Substitutions in a minibinder against a Ruminococcus DUF1214 domain-containing protein

The target, a DUF1214 domain-containing protein from Ruminococcus: MIQDSAYVVAAADDSGAPLESRNRYRLHIPADGYPHASVFWSITLYGEPSKYLVPNPIGRFKINTYDLQDGSVEKNPDGSLDIFISADESEEELARKNWLPAPKTEEHFSLALRVYTPDEQTIRGEWEPPVLERI

The 68-residue starting binder: DPLYELYMAILDGLGKVPKEAFKGYLKKYKDLSDEVWEELFKMLEKEPAVPESELDKVKKILKEIVNQ

The two are predicted to dock like this:
């Protein structure tokens, strides 16, 4: 059977602490760390415990392959990507452009990274998912 | 579970995947029963963050796939 997607869900940061909406986080994808997706990949944010997408002022619920391609988010000069997660918009230009809003009405959230249609390396777990750092 | 997989793929792609790429991926599910499609639309309609206009676009794409 062909696997149509692979996914990883994060509800804790790199120290194991729960993701809290009042905190600020950075999700870093190194230049050689992008998922191998034949259709697309997505990093989608959900409120916890509701499991719903988060209403927000810019209408952004996820950052996917096409956000990179159309320039909606900006890569670092070395080709890596930083996604910034916070309930409030940052005043810093990159953090504002690459903002993925956290809930204002729920204390916790989760991230789902999904890969549509992964290669065998990704299915076998030989690709490392990006790390979520509290900042 | 194909219902949950399809629901997540729709949410992850909403508004930002080229229509033809999205249709290509979704064709794998064209043989799901009417009951599964009805449940999918009910789940999508419950999602509070998704504007109705975006949901209508998705419904149109899914109907094109089913009617092929």

Every structure and binding outcome here comes from computation, not experiment.

Think of the first mutant, Glu5Lys + Leu14Met + Pro48Ile, as a predicted downgrade from the starting binder, which remains the working design. In that design, Glu5 hydrogen-bonds to target Ser5, the Leu14 backbone bonds to target Lys62, and Pro48 rests against target Tyr52. The mutant cannot be placed reliably, so its contacts are unknown and no single substitution can be blamed.

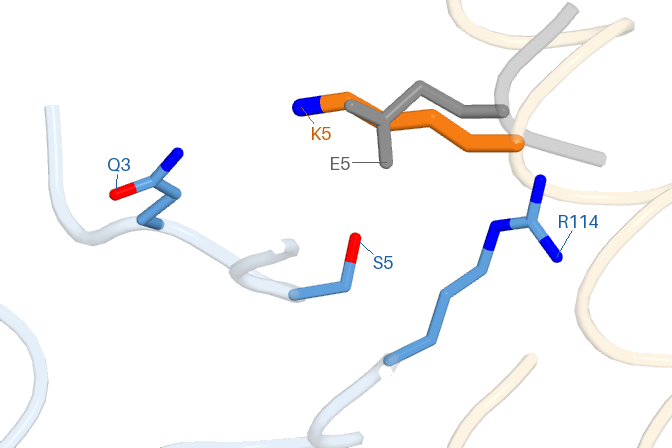
Glu5Lys near target Gln3, Ser5 and Arg114, with the old side chain gray, the new one orange and target residues blue. Throughout, dashed lines are the polar contacts of just the one model drawn; some don't hold up in repeat predictions, and the text doesn't count them.

Set against the working design, Glu5Val + Val17Ile + Ala21Leu has inferior predicted binding. Valine cannot make the Glu5 side-chain hydrogen bond. The other substitutions add bulk where Val17 meets target Phe40 and Tyr66 and where Ala21 grazes target Val39. Crowding is possible, but no dependable complex emerges to confirm it.

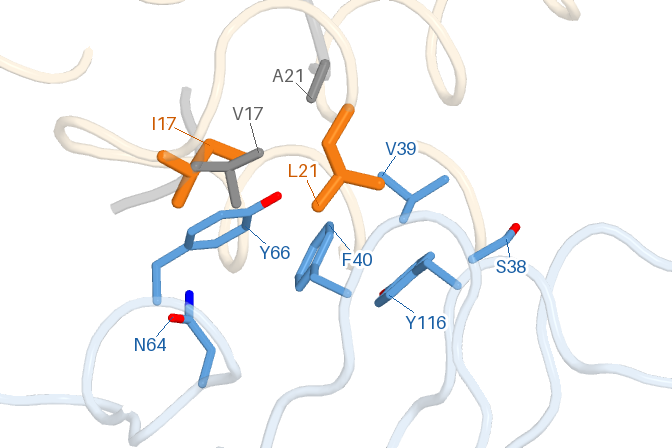
Val17Ile and Ala21Leu overlaid on the earlier pose, near target Val39, Phe40 and Tyr66.

Against the target, Pro48Val is predicted to perform worse than the working design, and its placement is uncertain. Valine is about as large and nonpolar as the proline lying on target Tyr52, so I suspect what matters is the ring, which both restrains the binder loop and stacks well on aromatics.

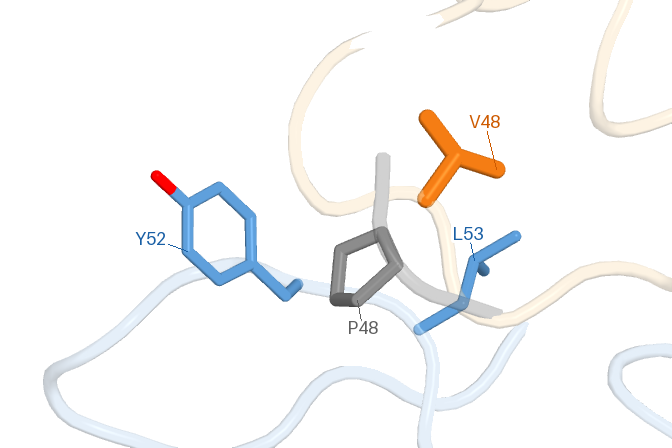
Pro48Val beside target Tyr52 and Leu53.

Pro18Ile shows poorer modelled binding, with no well-defined pose. Pro18 sits in the loop after the binder's first helix and leans on target Tyr66. Isoleucine keeps the hydrophobic character but may fail to hold the loop's shape.

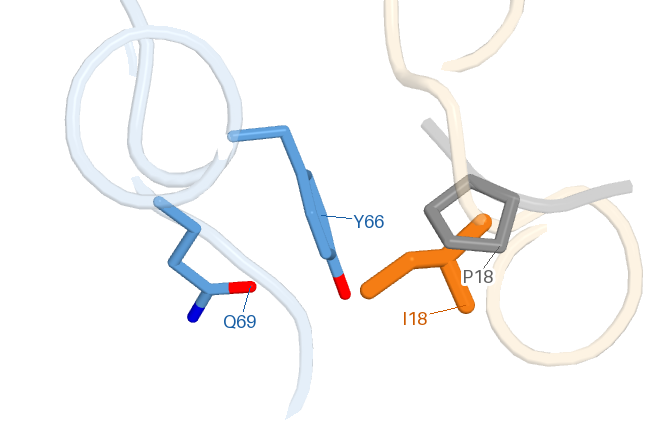
Pro18Ile overlaid on the earlier pose, near target Tyr66 and Gln69.

Leu11Phe + Leu14Ala + Lys16Arg is a weaker predicted binder than the working design. Leu11 touches target Leu53, while Lys16 forms salt bridges with target Asp67 and Asp70 and a hydrogen bond with target Ser72. Arginine preserves the charge with a different geometry, phenylalanine adds bulk, and alanine trims a loop side chain. With no trustworthy pose, these effects cannot be separated.

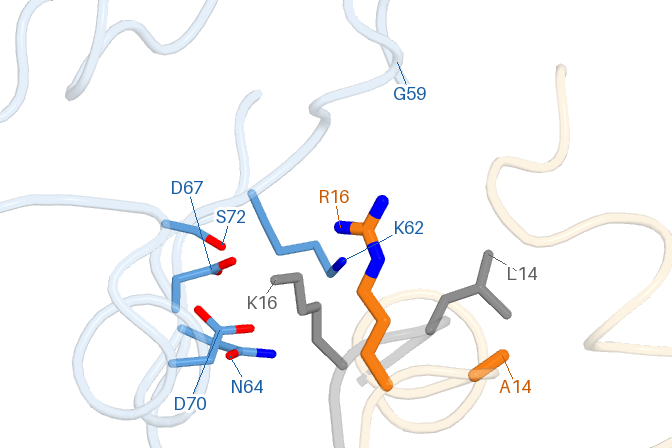
Lys16Arg and Leu14Ala overlaid on the earlier pose, near target Lys62, Asp67, Asp70 and Ser72.

Think of Glu5Gln + Ala49Leu as a step down in predicted binding. Glutamine could in principle still bond to target Ser5. Ala49 nestles among target Leu53, Pro55 and Phe61, where leucine may not fit, though the mutant's position is too uncertain to tell.

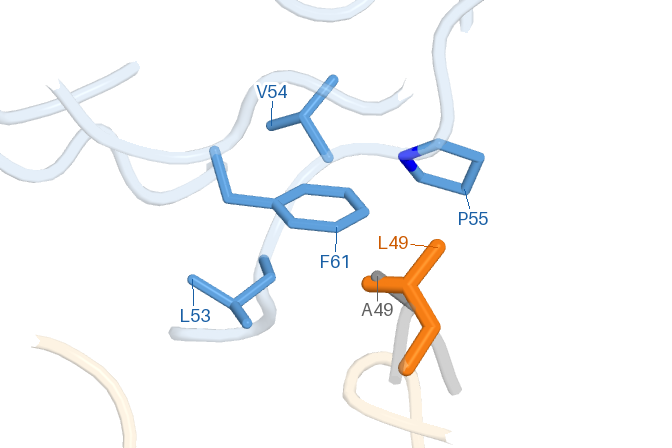
Ala49Leu among target Leu53, Val54, Pro55 and Phe61.

Compared with the working design, Pro18Lys comes out inferior in computed binding and finds no convincing pose. A flexible, charged chain replaces the ring against target Tyr66. Since nonpolar isoleucine also loses here, the missing proline is a likelier cause than the added charge.

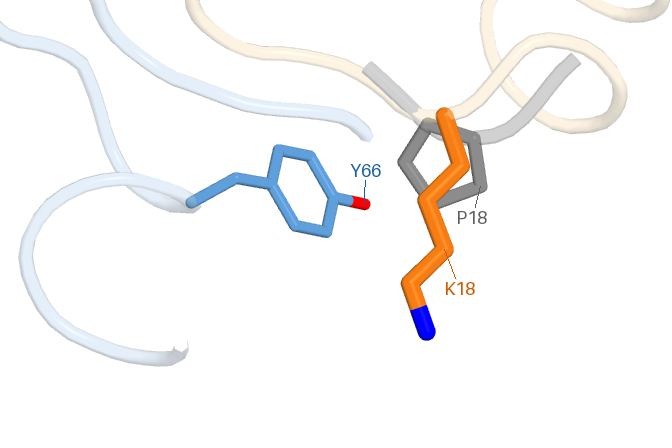
Pro18Lys overlaid on the earlier pose, beside target Tyr66.

Lys16Glu + Tyr25Asn + Val50Ala is predicted to fare worse than the working design. Glutamate would bring a negative charge up to target Asp67 and Asp70, and asparagine removes the second-helix ring that lies against target Asp4, Val39 and Tyr116. Val50 only brushes target Leu53. The first two are the natural suspects, but there is no reliable complex to inspect.

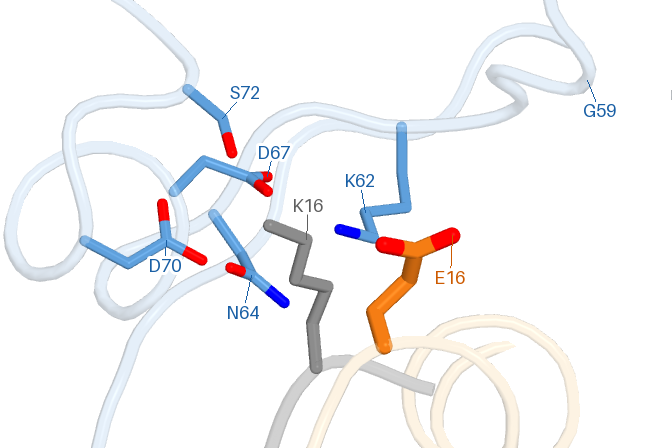
Lys16Glu near target Asp67, Asp70 and Ser72.

Pro18Trp + Tyr25Arg + Lys28Leu shows poorer predicted binding and cannot be positioned with confidence. It gives up the proline on target Tyr66, the aromatic ring at binder position 25, and the salt bridge from Lys28 to target Asp4. The earlier single mutants suggest that losing the proline could be enough.

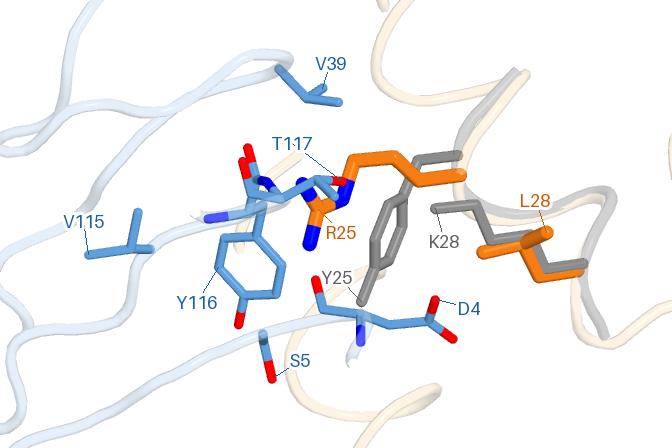
Tyr25Arg and Lys28Leu overlaid on the earlier pose, near target Asp4, Val39 and Tyr116.

Next to the working design, Met8Leu + Leu11Tyr + Tyr29Ala is modelled as a weaker binder. Met8 lies against target Tyr46 and Arg114, where branched leucine may fit less well, and tyrosine enlarges the side chain facing target Leu53. Tyr29 has no lasting target contact, though it could support the binder's fold. The pose is unresolved, and so is the cause.

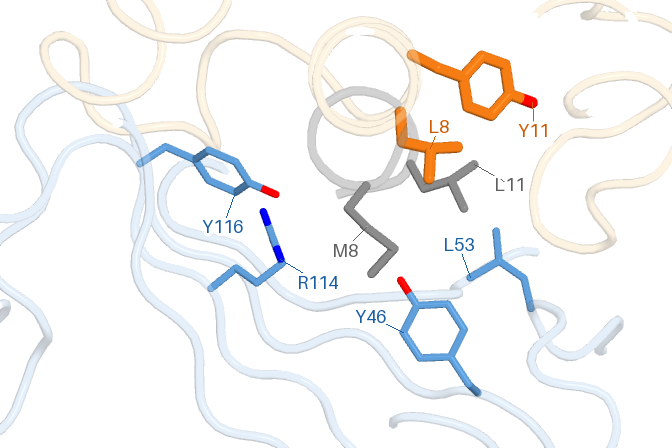
Met8Leu and Leu11Tyr overlaid on the earlier pose, near target Tyr46, Leu53 and Arg114.

Think of Ala9Glu + Asp12His + Glu47Arg as a predicted downgrade. Asp12 sits against target Phe40 and Ser42, hydrogen-bonds to target Thr44 and Tyr116, and pairs with target Arg114, a network that bulkier, uncharged histidine is unlikely to reproduce. Charge also arrives beside target Tyr116 through Glu9 and reverses beside target Leu53 through Arg47. No credible pose distinguishes these effects.

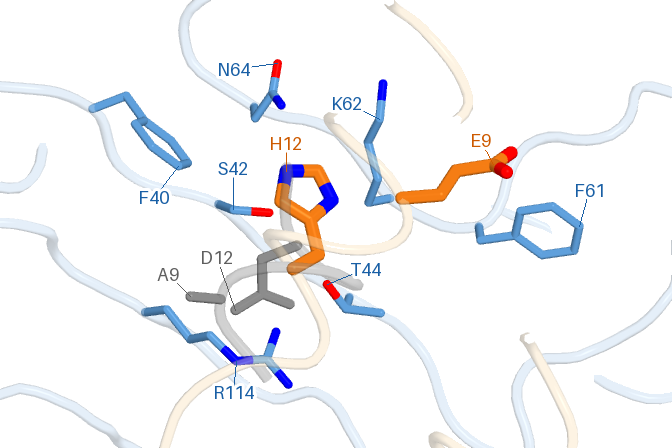
Asp12His and Ala9Glu near target Phe40, Ser42, Thr44 and Arg114.

Set against the working design, Met8His has superior predicted binding and takes its place. Histidine keeps methionine's packing on target Tyr46 and Arg114 and its backbone bond to target Tyr116, while adding hydrogen bonds to Tyr46 and Arg114. The site appears to suit a ring that can both pack and make polar contacts.

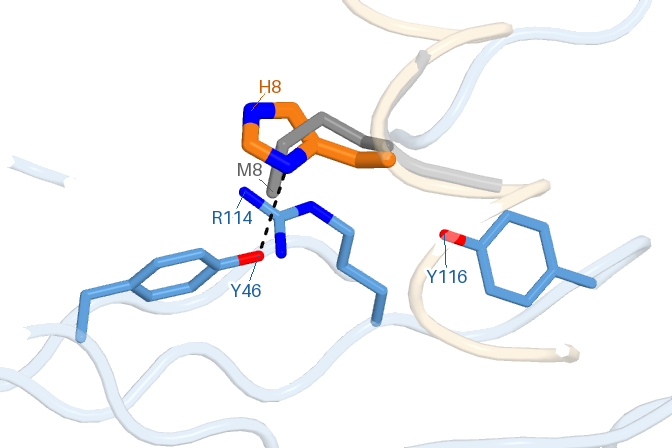
Met8His among target Tyr46, Arg114 and Tyr116.

Against the target, Leu14Ile + Glu47Gln is predicted to outperform the working design, and both substitutions carry forward. Ile14 keeps the backbone bond to target Lys62. Gln47, like the glutamate, lies on target Tyr52 and Leu53 and bonds to the Leu53 backbone, a job that needs no charge. Binder Asp12 actually loses its salt bridge to target Arg114, so the contacts do not explain the gain.

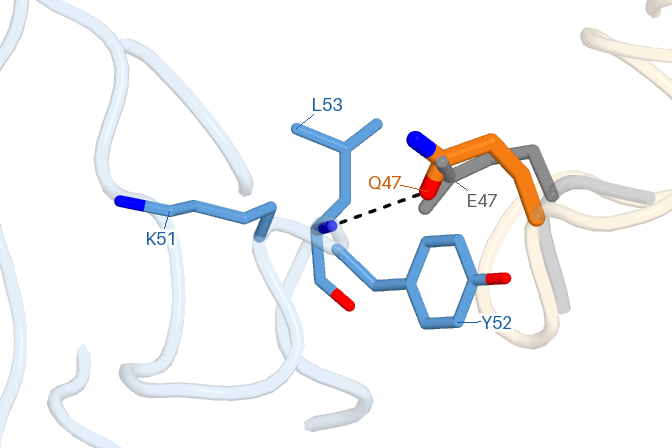
Glu47Gln beside target Lys51, Tyr52 and Leu53.

Ala9Leu + Asp12Lys + Ala21Gln shows far poorer predicted binding and no dependable pose. Both alanines grow, one beside target Tyr116 and the other at the edge of target Val39 and Tyr66. My main suspect is Lys12, which puts a long, positive chain near target Arg114 where a short carboxylate bonded to target Thr44 and Tyr116.

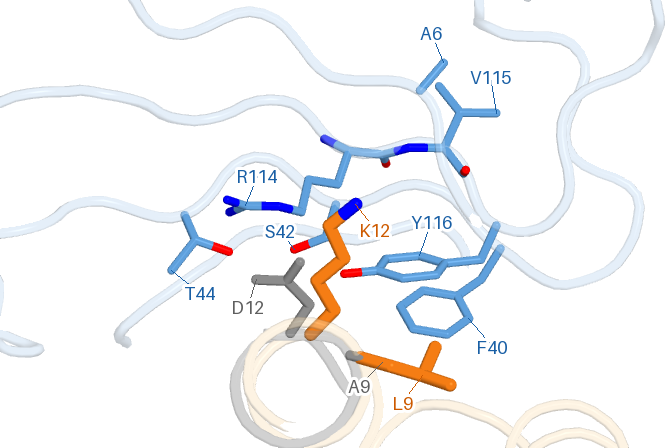
Asp12Lys and Ala9Leu overlaid on the earlier pose, near target Phe40, Thr44, Arg114 and Tyr116.

Ala9Leu + Ala21Glu + Trp37Leu is a stronger predicted binder than the working design and replaces it. Leu9 keeps alanine's contacts with target Tyr116 and now reaches target Phe40. Glu21 turns a glancing contact into packing and a hydrogen bond with target Tyr66, while position 37 stays off the interface. Binder Tyr25 trades target Tyr116 for Phe40 and a bond to Tyr66, and binder His8 loses its bond to target Tyr46. Fuller coverage of the aromatic patch plausibly explains the gain, though the credit cannot be divided. Leucine is evidently tolerated at position 9, which adds to the case against Lys12.

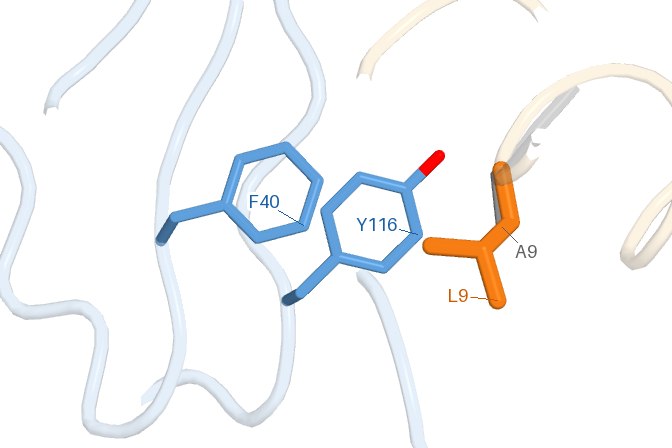
Ala9Leu beside target Phe40 and Tyr116.

Think of Pro18Met as a large predicted downgrade. Methionine does not hold proline's contact with target Tyr66, and the binder shifts. Its His8 and Leu9 lose their backbone bonds to target Tyr116, and Leu9 leaves target Phe40, although Asp12 gains a hydrogen bond to target Ser42. The proline seems to help seat the first helix as well as its own loop.

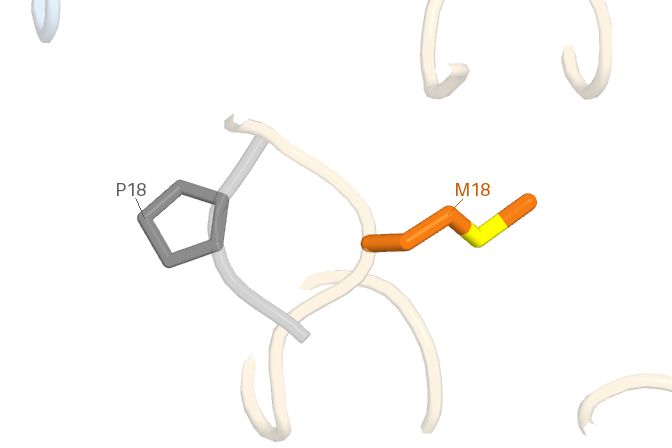
Pro18Met with the old binder overlaid on the new pose, and no target residue close enough to draw.

Compared with the working design, Leu6Ala + Lys27Glu + Glu45Asp is superior in computed binding, and all three are kept. None of these positions steadily touches the target before or after. Elsewhere, binder Tyr25 gains packing on target Ile2, and binder Lys28 bonds to the backbone of target Gln3. The second helix may settle better against the target's N-terminus, but any such effect is indirect.

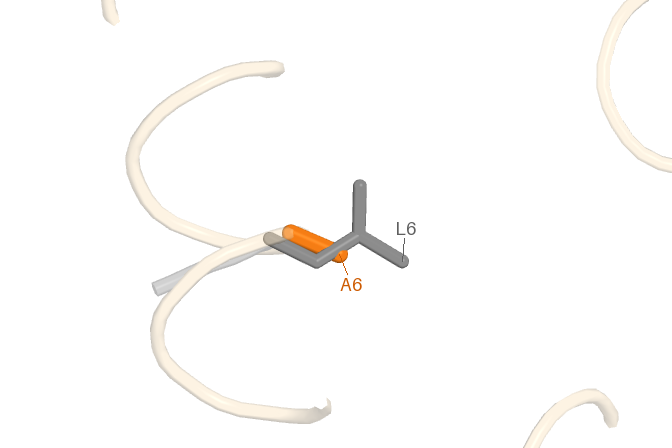
Leu6Ala, with no target residue close enough to draw.

Tyr25Asp + Lys46Leu is predicted to perform far worse than the working design, with no reliable placement. Tyr25 by now covers target Ile2, Val39 and Phe40 and hydrogen-bonds to target Tyr66, and a short, charged aspartate is a poor match for that nonpolar surface. Lys46 rests on target Tyr52, so its replacement may also contribute.

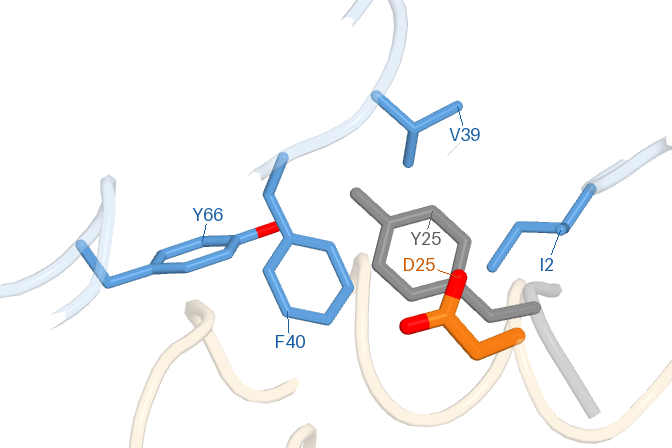
Tyr25Asp overlaid on the earlier pose, near target Ile2, Val39, Phe40 and Tyr66.

Leu11Asn + Pro18Ile shows much poorer predicted binding. Asn11 keeps leucine's contacts with target Tyr46 and Leu53 and adds a hydrogen bond to Tyr46, and Ile18 still touches target Tyr66. The first helix, however, changes partners: Tyr4 and Tyr7 reach target Lys51, His8 moves from target Arg114 to Tyr46, and Leu9 leaves target Ile2 and Phe40. Either substitution could be responsible, but touching Tyr66 is apparently no guarantee of replacing the proline.

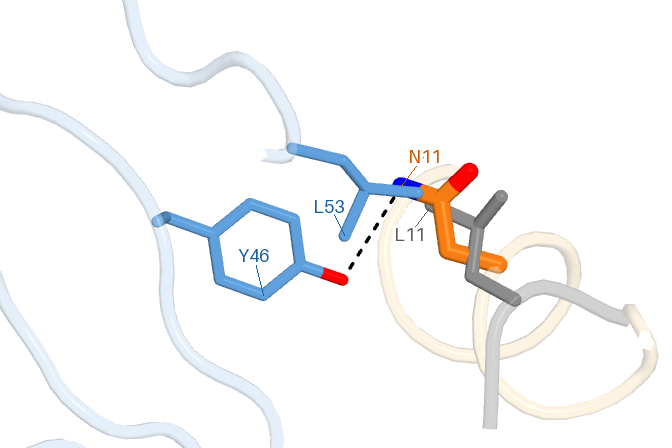
Leu11Asn beside target Tyr46 and Leu53.

The best design overall carries Leu6Ala + Met8His + Ala9Leu + Leu14Ile + Ala21Glu + Lys27Glu + Trp37Leu + Glu45Asp + Glu47Gln. It is predicted to bind far better than the starting binder, and its interface is modelled with confidence.

Its sequence: DPLYEAYHLILDGIGKVPKEEFKGYLEKYKDLSDEVLEELFKMLDKQPAVPESELDKVKKILKEIVNQ

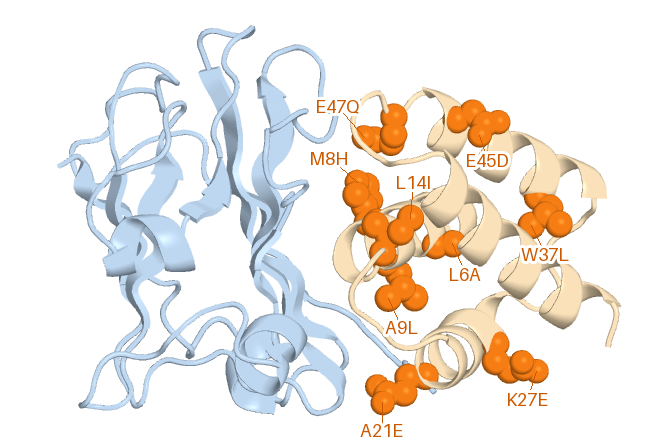
The final complex, with the target pale blue, the binder pale orange and side chains that differ from the start as orange spheres.

The predictions favor a binder that covers the target's Ile2, Val39, Phe40 and Tyr116 with nonpolar and aromatic side chains, here Leu9 and Tyr25, and places a short carboxylate, Asp12, against target Thr44 and Tyr116. Histidine is preferred to methionine at binder position 8, although in the final model it retains only its packing on target Arg114. Target Tyr66 takes packing from Val17 and Pro18 and hydrogen bonds from Glu21 and Tyr25, while target Asp67 and Asp70 are matched by the positive Lys16. Around target Tyr52, Leu53 and Phe61, the favored set is Leu11, a neutral polar Gln47, Pro48 and a small Ala49.

The clearest thing to avoid is replacing Pro18 or Pro48, since each costs predicted binding in single mutants. The models also argue against large or positive residues at binder position 12, an acid at 16, loss of the ring at 25 and extra bulk at 11 or 49, though that evidence comes only from combined substitutions.